Client: The target is a bacterial DUF4160 domain-containing protein: MPKLFEYLGIIIMFYSNEHEPIHVHGKFQGMESKAELIIIDGKLVDILIKEVRGKRPLEPAKQKDFKEFVAAFSDQIIQRWIDYFVYHKSITCIHIEGRVKR

The starting antibody Fv, numbered sequentially along each chain, is: VH: EVQLVQSGAEVKKPGESLKISCKGSGYSFKYVLIGWVRQMPGKGLEWMGMIFPNGGDTRYSPSFQGQVTISADKSITTAYLQWSSLKASDTAMYYCARIRIGGFEAIVDPWGQGTLVTVSS VL: DIVMTQTPLSSPVTLGQPASISCRSSQSLYTGRFGNQLSWLQQRPGQPPRLLIYKVSNRFSGVPDRFSGSGAGTDFTLKISRVEAEDVGVYYCMQLGFGPWTFGGGTKVEIK

In silico complex, binder last:
Amino acid sequence: MPKLFEYLGIIIMFYSNEHEPIHVHGKFQGMESKAELIIIDGKLVDILIKEVRGKRPLEPAKQKDFKEFVAAFSDQIIQRWIDYFVYHKSITCIHIEGRVKR
Amino acid sequence: EVQLVQSGAEVKKPGESLKISCKGSGYSFKYVLIGWVRQMPGKGLEWMGMIFPNGGDTRYSPSFQGQVTISADKSITTAYLQWSSLKASDTAMYYCARIRIGGFEAIVDPWGQGTLVTVSS
Amino acid sequence: DIVMTQTPLSSPVTLGQPASISCRSSQSLYTGRFGNQLSWLQQRPGQPPRLLIYKVSNRFSGVPDRFSGSGAGTDFTLKISRVEAEDVGVYYCMQLGFGPWTFGGGTKVEIK
């Protein structure tokens, strides 16, 4: 699965599941959490942070960093989902320097 | 309600240009795709291509690549299908449809009412 | 391009009796995340198409439970358990997993 971003040491990437919303996984030092992007009628209405079965969740500070990143970059995440799964384009990982703002 | 409303029927001559529209209402245009489908008289459905209006990216079926232009104007929630030079073989009903993204579910709903294009001498 | 072949081309049925429509793809759609997007559309006379079934077997909102979809790999089926007068029209299968997206040739359901 393609890596999308590196942010504060967190690797943000797509995984696939036929029955789940658009989602990304954040991986850091063997820990992992996922963010589900809830889109209703073309509008992003929520971002839900979930545990990944069989994985330790990100530690609180890293989980906060992950959630803030997903919120700030939701447009780019969704665009890349379209690019990869619908348009079958290659994805290049982007390294994000510094902290995003809410 | 969520709706796609297409522009009215067109009667044209070969060589003329044409741009037909598909206006969405009742939903955000931001995270959906809009597709165009041709139905020639008495024939089945043919996928022409699609656009992701937020990014402006298009994808055409090979038989329509270079034959039409698909575009969108996000500010008025409208997608377009455009010919620079119509042929008699372009006579058909044209539908737009919304494609919703939800993980790996491609849900093609709603459909526009159709635009009949007649191209004759 | 994936060719979608529907049979029969025409299906005259008696009211209240079942109908079954077959759709076969030229390549397997059973590839997991990229190839399991098989939908069924209904086009009533003089109307635009409407979605019935997505991802093989999921009934779209507002579609009566007499419609069901099944299949895997290259072979897919739409069933109408008890045909009603409003079910008259042309039914299309559509694959949305591999570009370009393609339709079956259609099956006309009519009352005899």

Consultant: All the structures and effects here are predictions from a model, and none has been tested by experiment.

Client: What does heavy K30A do?

Consultant: It is predicted to bind much worse than the start. Heavy K30 forms a salt bridge with target D75, which alanine cannot make. Losing that charge pair may be the cause, but the variant has no reliable bound structure to inspect. The start remains the current lead.

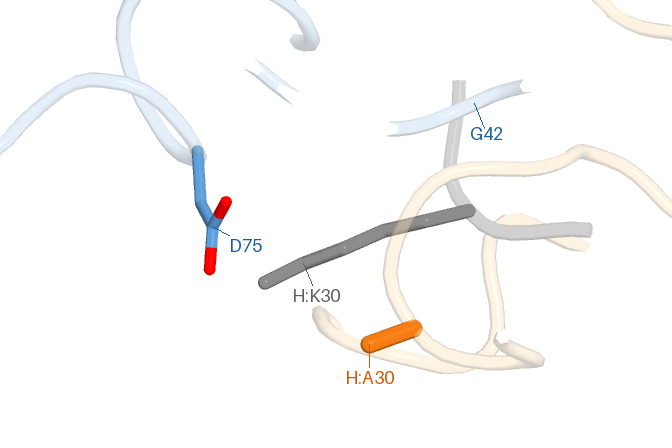
Heavy K30A near target G42 and D75, with the old side chain gray, the new one orange and target residues blue. Throughout, dashed lines are the polar contacts of just the one model drawn; the text follows the consensus of the predictions, so the two can differ.

Client: What about light F34L?

Consultant: Computed binding goes up sharply, and this variant becomes the current lead. In CDR-L1, phenylalanine rests against target F85, whereas leucine contacts both W81 and F85 on the target helix. The smaller, branched side chain probably fits that aromatic patch better. Heavy N54 and G55 also gain hydrogen bonds to the helix, so the benefit may not all be local.

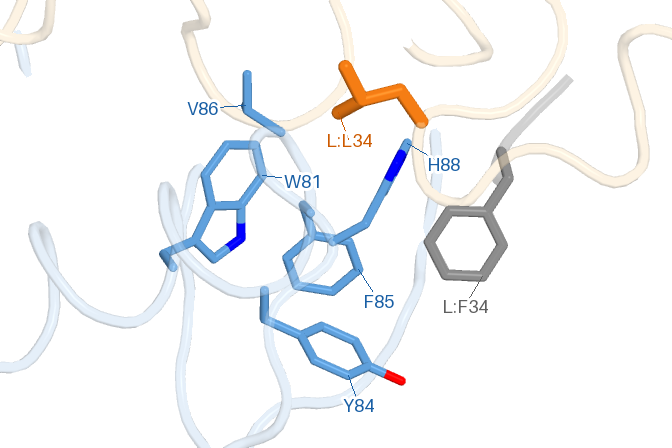
Light F34L beside target W81, Y84, F85 and V86.

Client: And heavy R100D + heavy F104G?

Consultant: The predicted effect is positive, so both CDR-H3 edits join the current lead. Heavy F104 lies against target N17, E18, W81 and F85. Glycine gives that up for a backbone hydrogen bond with target E20, perhaps because its flexibility lets the loops approach. Heavy R100 only grazes target D41, and aspartate puts a like charge near it. That looks unfavorable, but the two edits' effects cannot be separated.

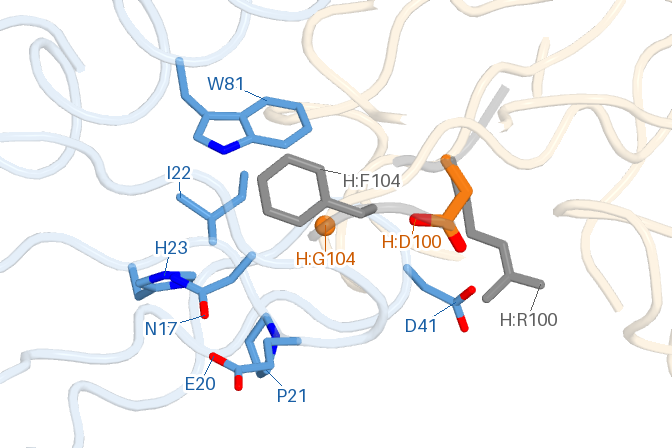
Heavy R100D + heavy F104G with target N17, E20, D41 and W81.

Client: How does heavy G104P fare?

Consultant: Predicted binding is weaker than for the current lead. Proline touches target H19 and E20, but the backbone hydrogen bond to E20 disappears. Its rigid ring and lack of an amide hydrogen plausibly suit this loop poorly, and glycine stays.

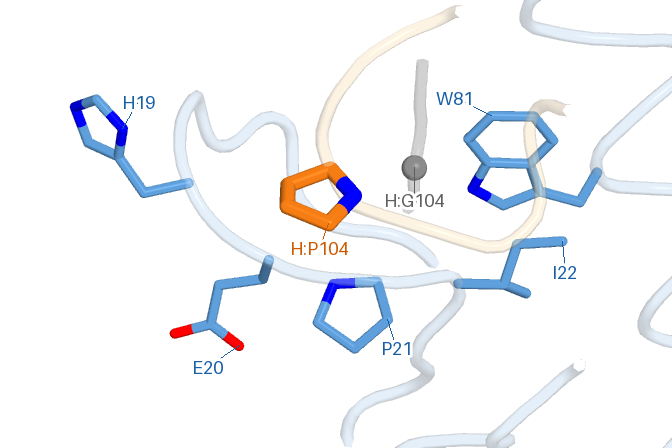
Heavy G104P next to target H19, E20 and P21.

Client: What happens with heavy G104K + light G97S?

Consultant: Computed binding goes down a long way, and neither edit is kept. Lysine lies along target E18, H19 and E20, bonding to the backbone of H19 instead of E20. In CDR-L3, light G97 skims target H88, and serine adds only faint contacts. Heavy F52 and R59 both lose hydrogen bonds with target Y87, which suggests a wider disturbance that either edit could cause.

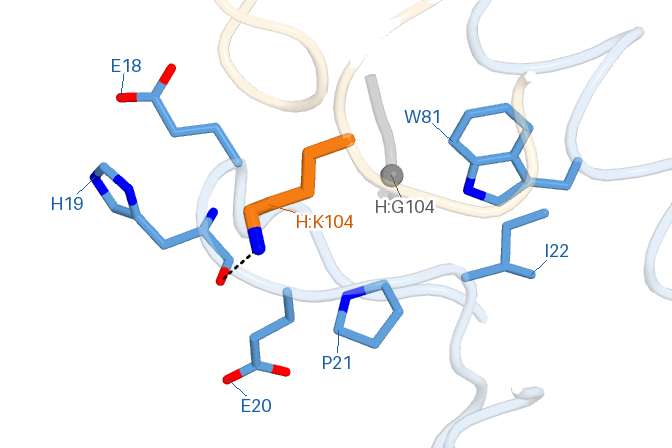
Heavy G104K alongside target E18, H19 and E20.

Client: What is the prediction for heavy F52E?

Consultant: The predicted effect is strongly negative, so phenylalanine stays. This CDR-H2 ring sits against target Q79 and I82. Glutamate hydrogen-bonds to Q79 and keeps the backbone bond with target Y87, but loses the packing. A polar bond seems a poor exchange for covering a hydrophobic part of the helix.

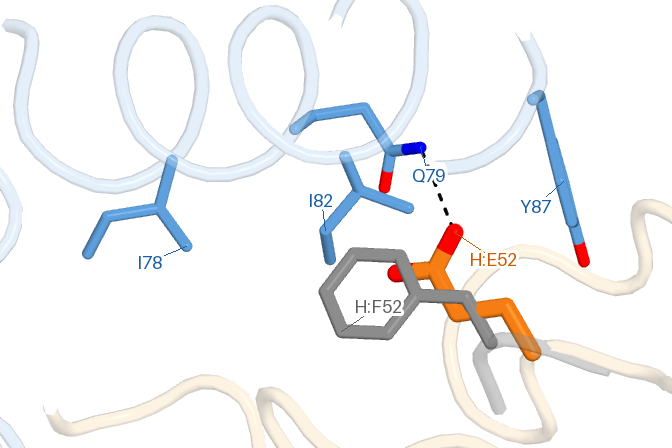
Heavy F52E among target I78, Q79, I82 and Y87.

Client: And heavy K30R + heavy Y31A?

Consultant: This variant is predicted to bind far worse and is set aside. In the current lead, heavy K30 makes only marginal contact, but heavy Y31 in CDR-H1 nestles among target I39, G42, L44, D75 and I78, with hydrogen bonds to G42 and D75. Removing the ring probably leaves a gap. With two edits and no dependable structure for the variant, that remains an inference.

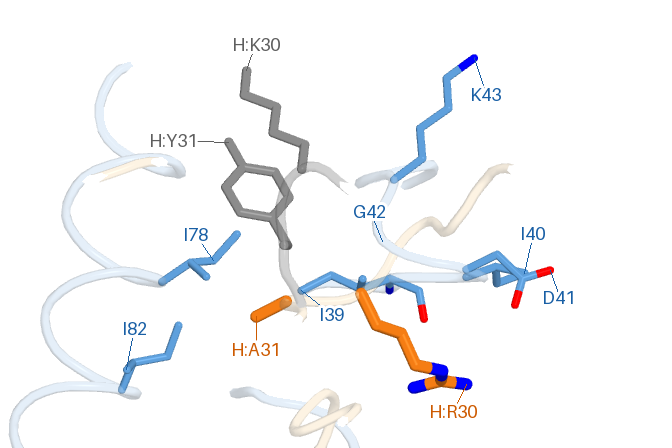
Heavy K30R + heavy Y31A laid onto the earlier design's pose, near target I39, G42 and I78.

Client: What about heavy G104I + light K55N?

Consultant: Computed binding goes down, leaving the current lead in place. Isoleucine touches target H19 but lacks glycine's backbone bond to target E20. In CDR-L2, light K55 leans on H19, while the shorter asparagine makes no lasting contact. Either loss could matter.

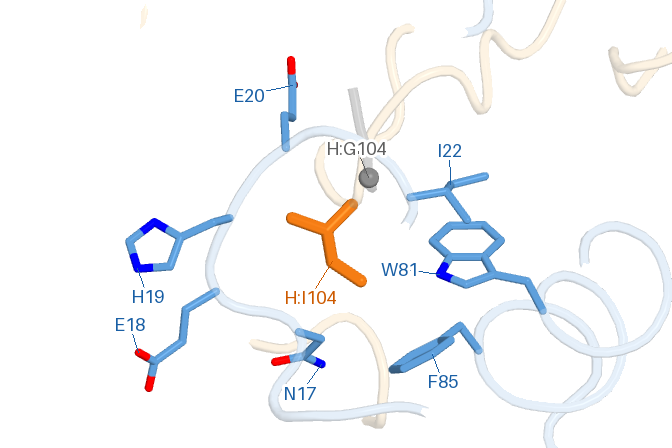
Heavy G104I near target E18, H19 and E20.

Client: How about heavy G103A + heavy A106L?

Consultant: Predicted binding is stronger, and both CDR-H3 edits enter the current lead. Heavy A103 brushes target E20 and P21, much as glycine does. Heavy L106 just reaches target V86, where alanine has no consistent contact. Elsewhere, heavy Y31 gains contact with target K43, and hydrogen bonds around target Y87 rearrange. These small changes do not clearly explain the gain.

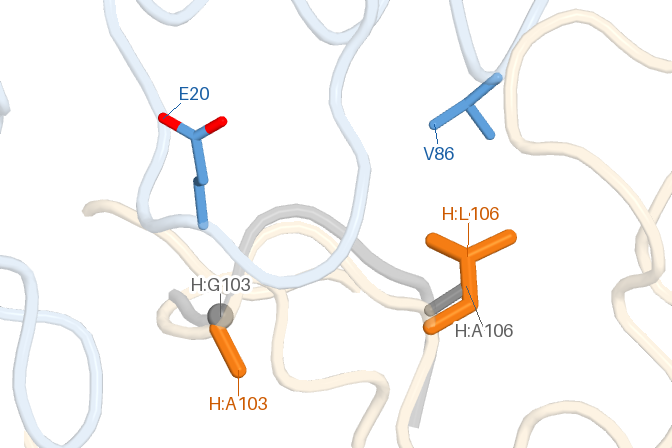
Heavy G103A + heavy A106L with target E20 and V86.

Client: What does heavy Y27L + heavy Y31R give?

Consultant: Predicted binding is about the same, so the current lead stands. Leucine takes over heavy Y27's contact with target D41. Arginine preserves most of heavy Y31's packing, including target I39, L44 and I78, and makes a salt bridge to target D75 in place of a hydrogen bond. Its long carbon stem and charged tip appear to cover both of tyrosine's roles.

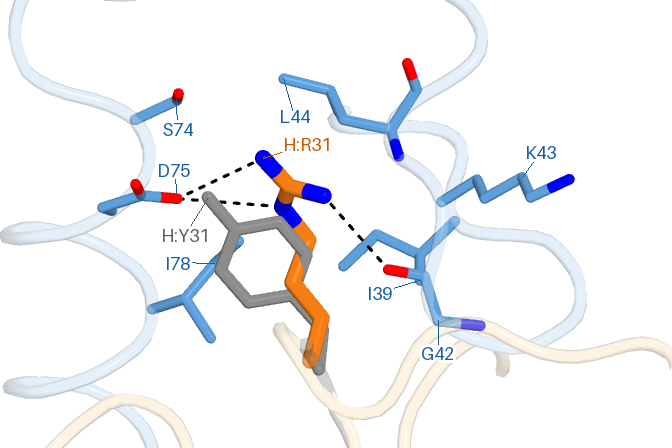
Heavy Y31R among target I39, L44, D75 and I78.

Client: And heavy S28D?

Consultant: The predicted effect is roughly neutral, and serine stays. Both residues at this CDR-H1 position touch target G42 and K43 and bond backbone to backbone with target D41. Aspartate loses serine's hydrogen bond to the G42 backbone, which therefore seems dispensable.

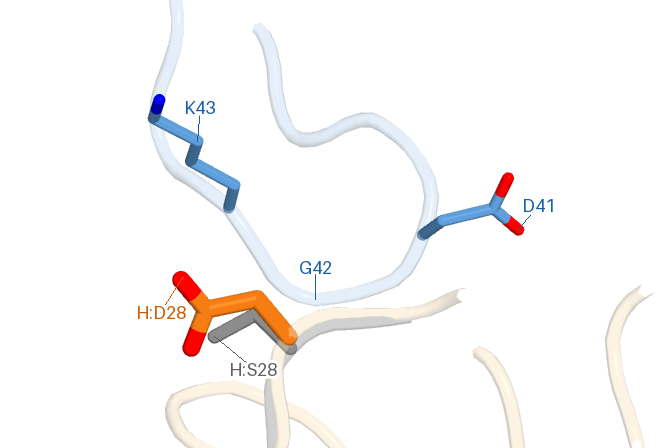
Heavy S28D beside target D41, G42 and K43.

Client: How does light R33F compare?

Consultant: It is predicted to bind worse and is not adopted. In the current lead, this CDR-L1 arginine lies against target Y84, F85 and H88 and hydrogen-bonds to the backbone of target Y84 and K89. Phenylalanine contacts target M1 and F85, but its ring cannot donate those bonds, a likely reason for the drop.

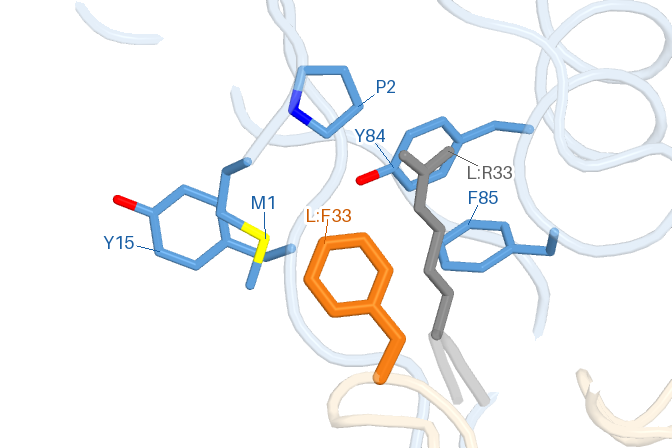
Light R33F near target M1, Y84 and F85, with the old binder laid onto the new pose.

Client: What about heavy G26N?

Consultant: Computed binding is essentially unchanged, and glycine is retained. It sits at the fringe of CDR-H1, scarcely reaching target D41, and asparagine finds no stable partner. The position appears to contribute little.

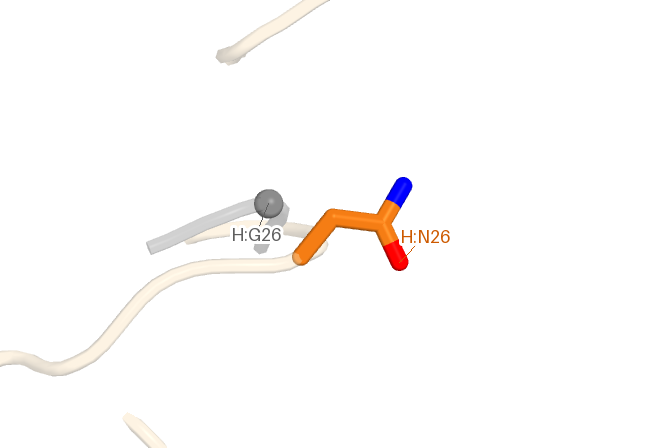
Heavy G26N, with no target residue close enough to be drawn.

Client: What comes of heavy G102E + light L34K?

Consultant: The predicted effect is negative, so neither is carried forward. Heavy G102 in CDR-H3 has only glancing contacts. Glutamate reaches target I39 and bonds to the backbone of target D41, but brings a like charge close to it, and heavy R98 loses its salt bridge to D41. Light K34 keeps leucine's contact with target F85 but loses target W81. Charge repulsion and poorer hydrophobic fit could both contribute.

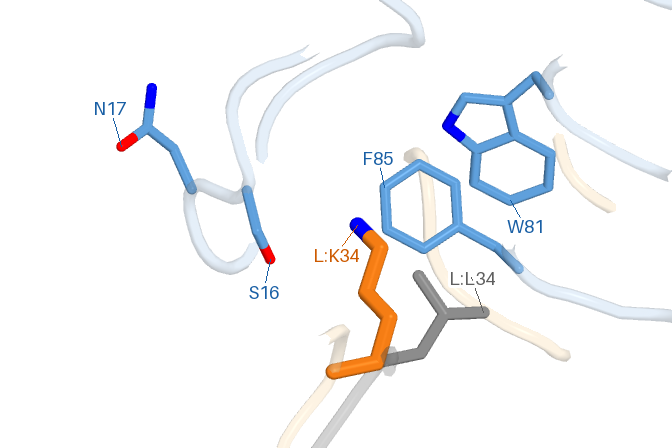
Light L34K near target S16, N17, W81 and F85.

Client: And heavy G104D + heavy E105I?

Consultant: Predicted binding is weaker, and the current lead holds. There, heavy G104 now makes a backbone hydrogen bond to target N17, and heavy E105 bonds to the backbone of target H19. Aspartate instead pairs its backbone with that of target E20, while isoleucine merely rests on H19. The salt bridge from heavy K30 to target D75 also goes. Neither edit can be singled out, but the E20 bond evidently does not ensure a gain.

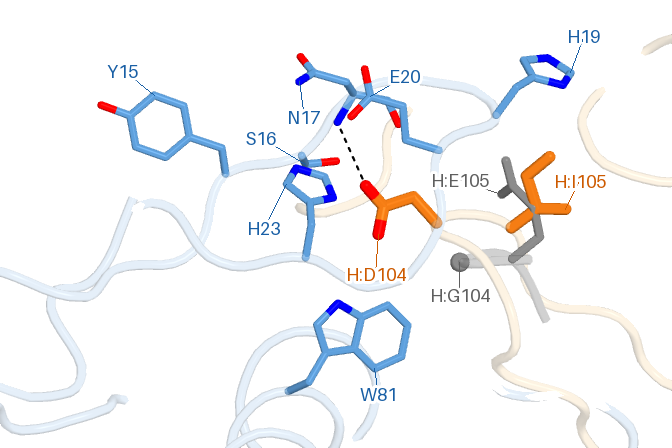
Heavy G104D + heavy E105I with target N17, H19 and E20.

Client: Which design ranks best overall?

Consultant: The variant with light F34L + heavy R100D + heavy G103A + heavy F104G + heavy A106L. It is predicted to bind much better than the start, with a confidently modelled interface. Its sequence is: VH: EVQLVQSGAEVKKPGESLKISCKGSGYSFKYVLIGWVRQMPGKGLEWMGMIFPNGGDTRYSPSFQGQVTISADKSITTAYLQWSSLKASDTAMYYCARIDIGAGELIVDPWGQGTLVTVSS VL: DIVMTQTPLSSPVTLGQPASISCRSSQSLYTGRLGNQLSWLQQRPGQPPRLLIYKVSNRFSGVPDRFSGSGAGTDFTLKISRVEAEDVGVYYCMQLGFGPWTFGGGTKVEIK

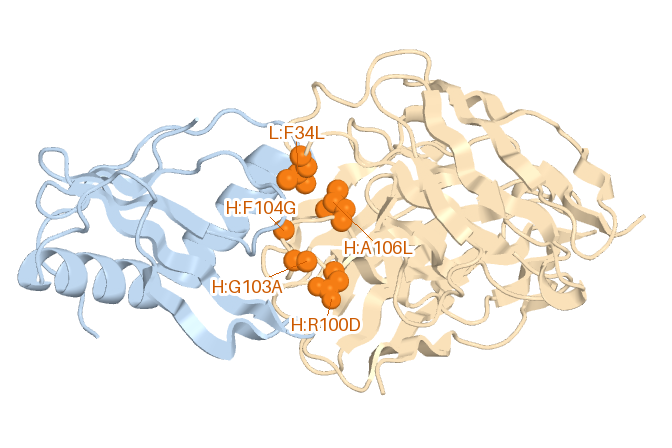
The whole final complex, with the target pale blue, the binder pale orange and side chains that differ from the start as orange spheres.

Client: So what does this target want from a binder?

Consultant: The predictions favor hydrophobic cover along the target helix: leucine at light 34 against target W81 and F85, and phenylalanine at heavy 52 against target Q79 and I82. Heavy L33, heavy I101 and light W101 also line that helix, though no variant tests them.

Near target D75, they favor a positive charge at heavy 30 and a long side chain with a polar tip, tyrosine or arginine, at heavy 31. Light 33 suits arginine, which can bond to the target backbone. Beside the target loop from N17 to E20, glycine at heavy 104 fares best, although only the comparison with proline isolates that position. Heavy 26, 27 and 28 tolerate the edits tried.

The predictions argue against trimming heavy K30, making heavy 52 acidic, stiffening heavy 104 or putting phenylalanine at light 33. Less certainly, because the edits come in pairs, they also disfavor a small residue at heavy 31, a charge at light 34 and an acid at heavy 102 near target D41.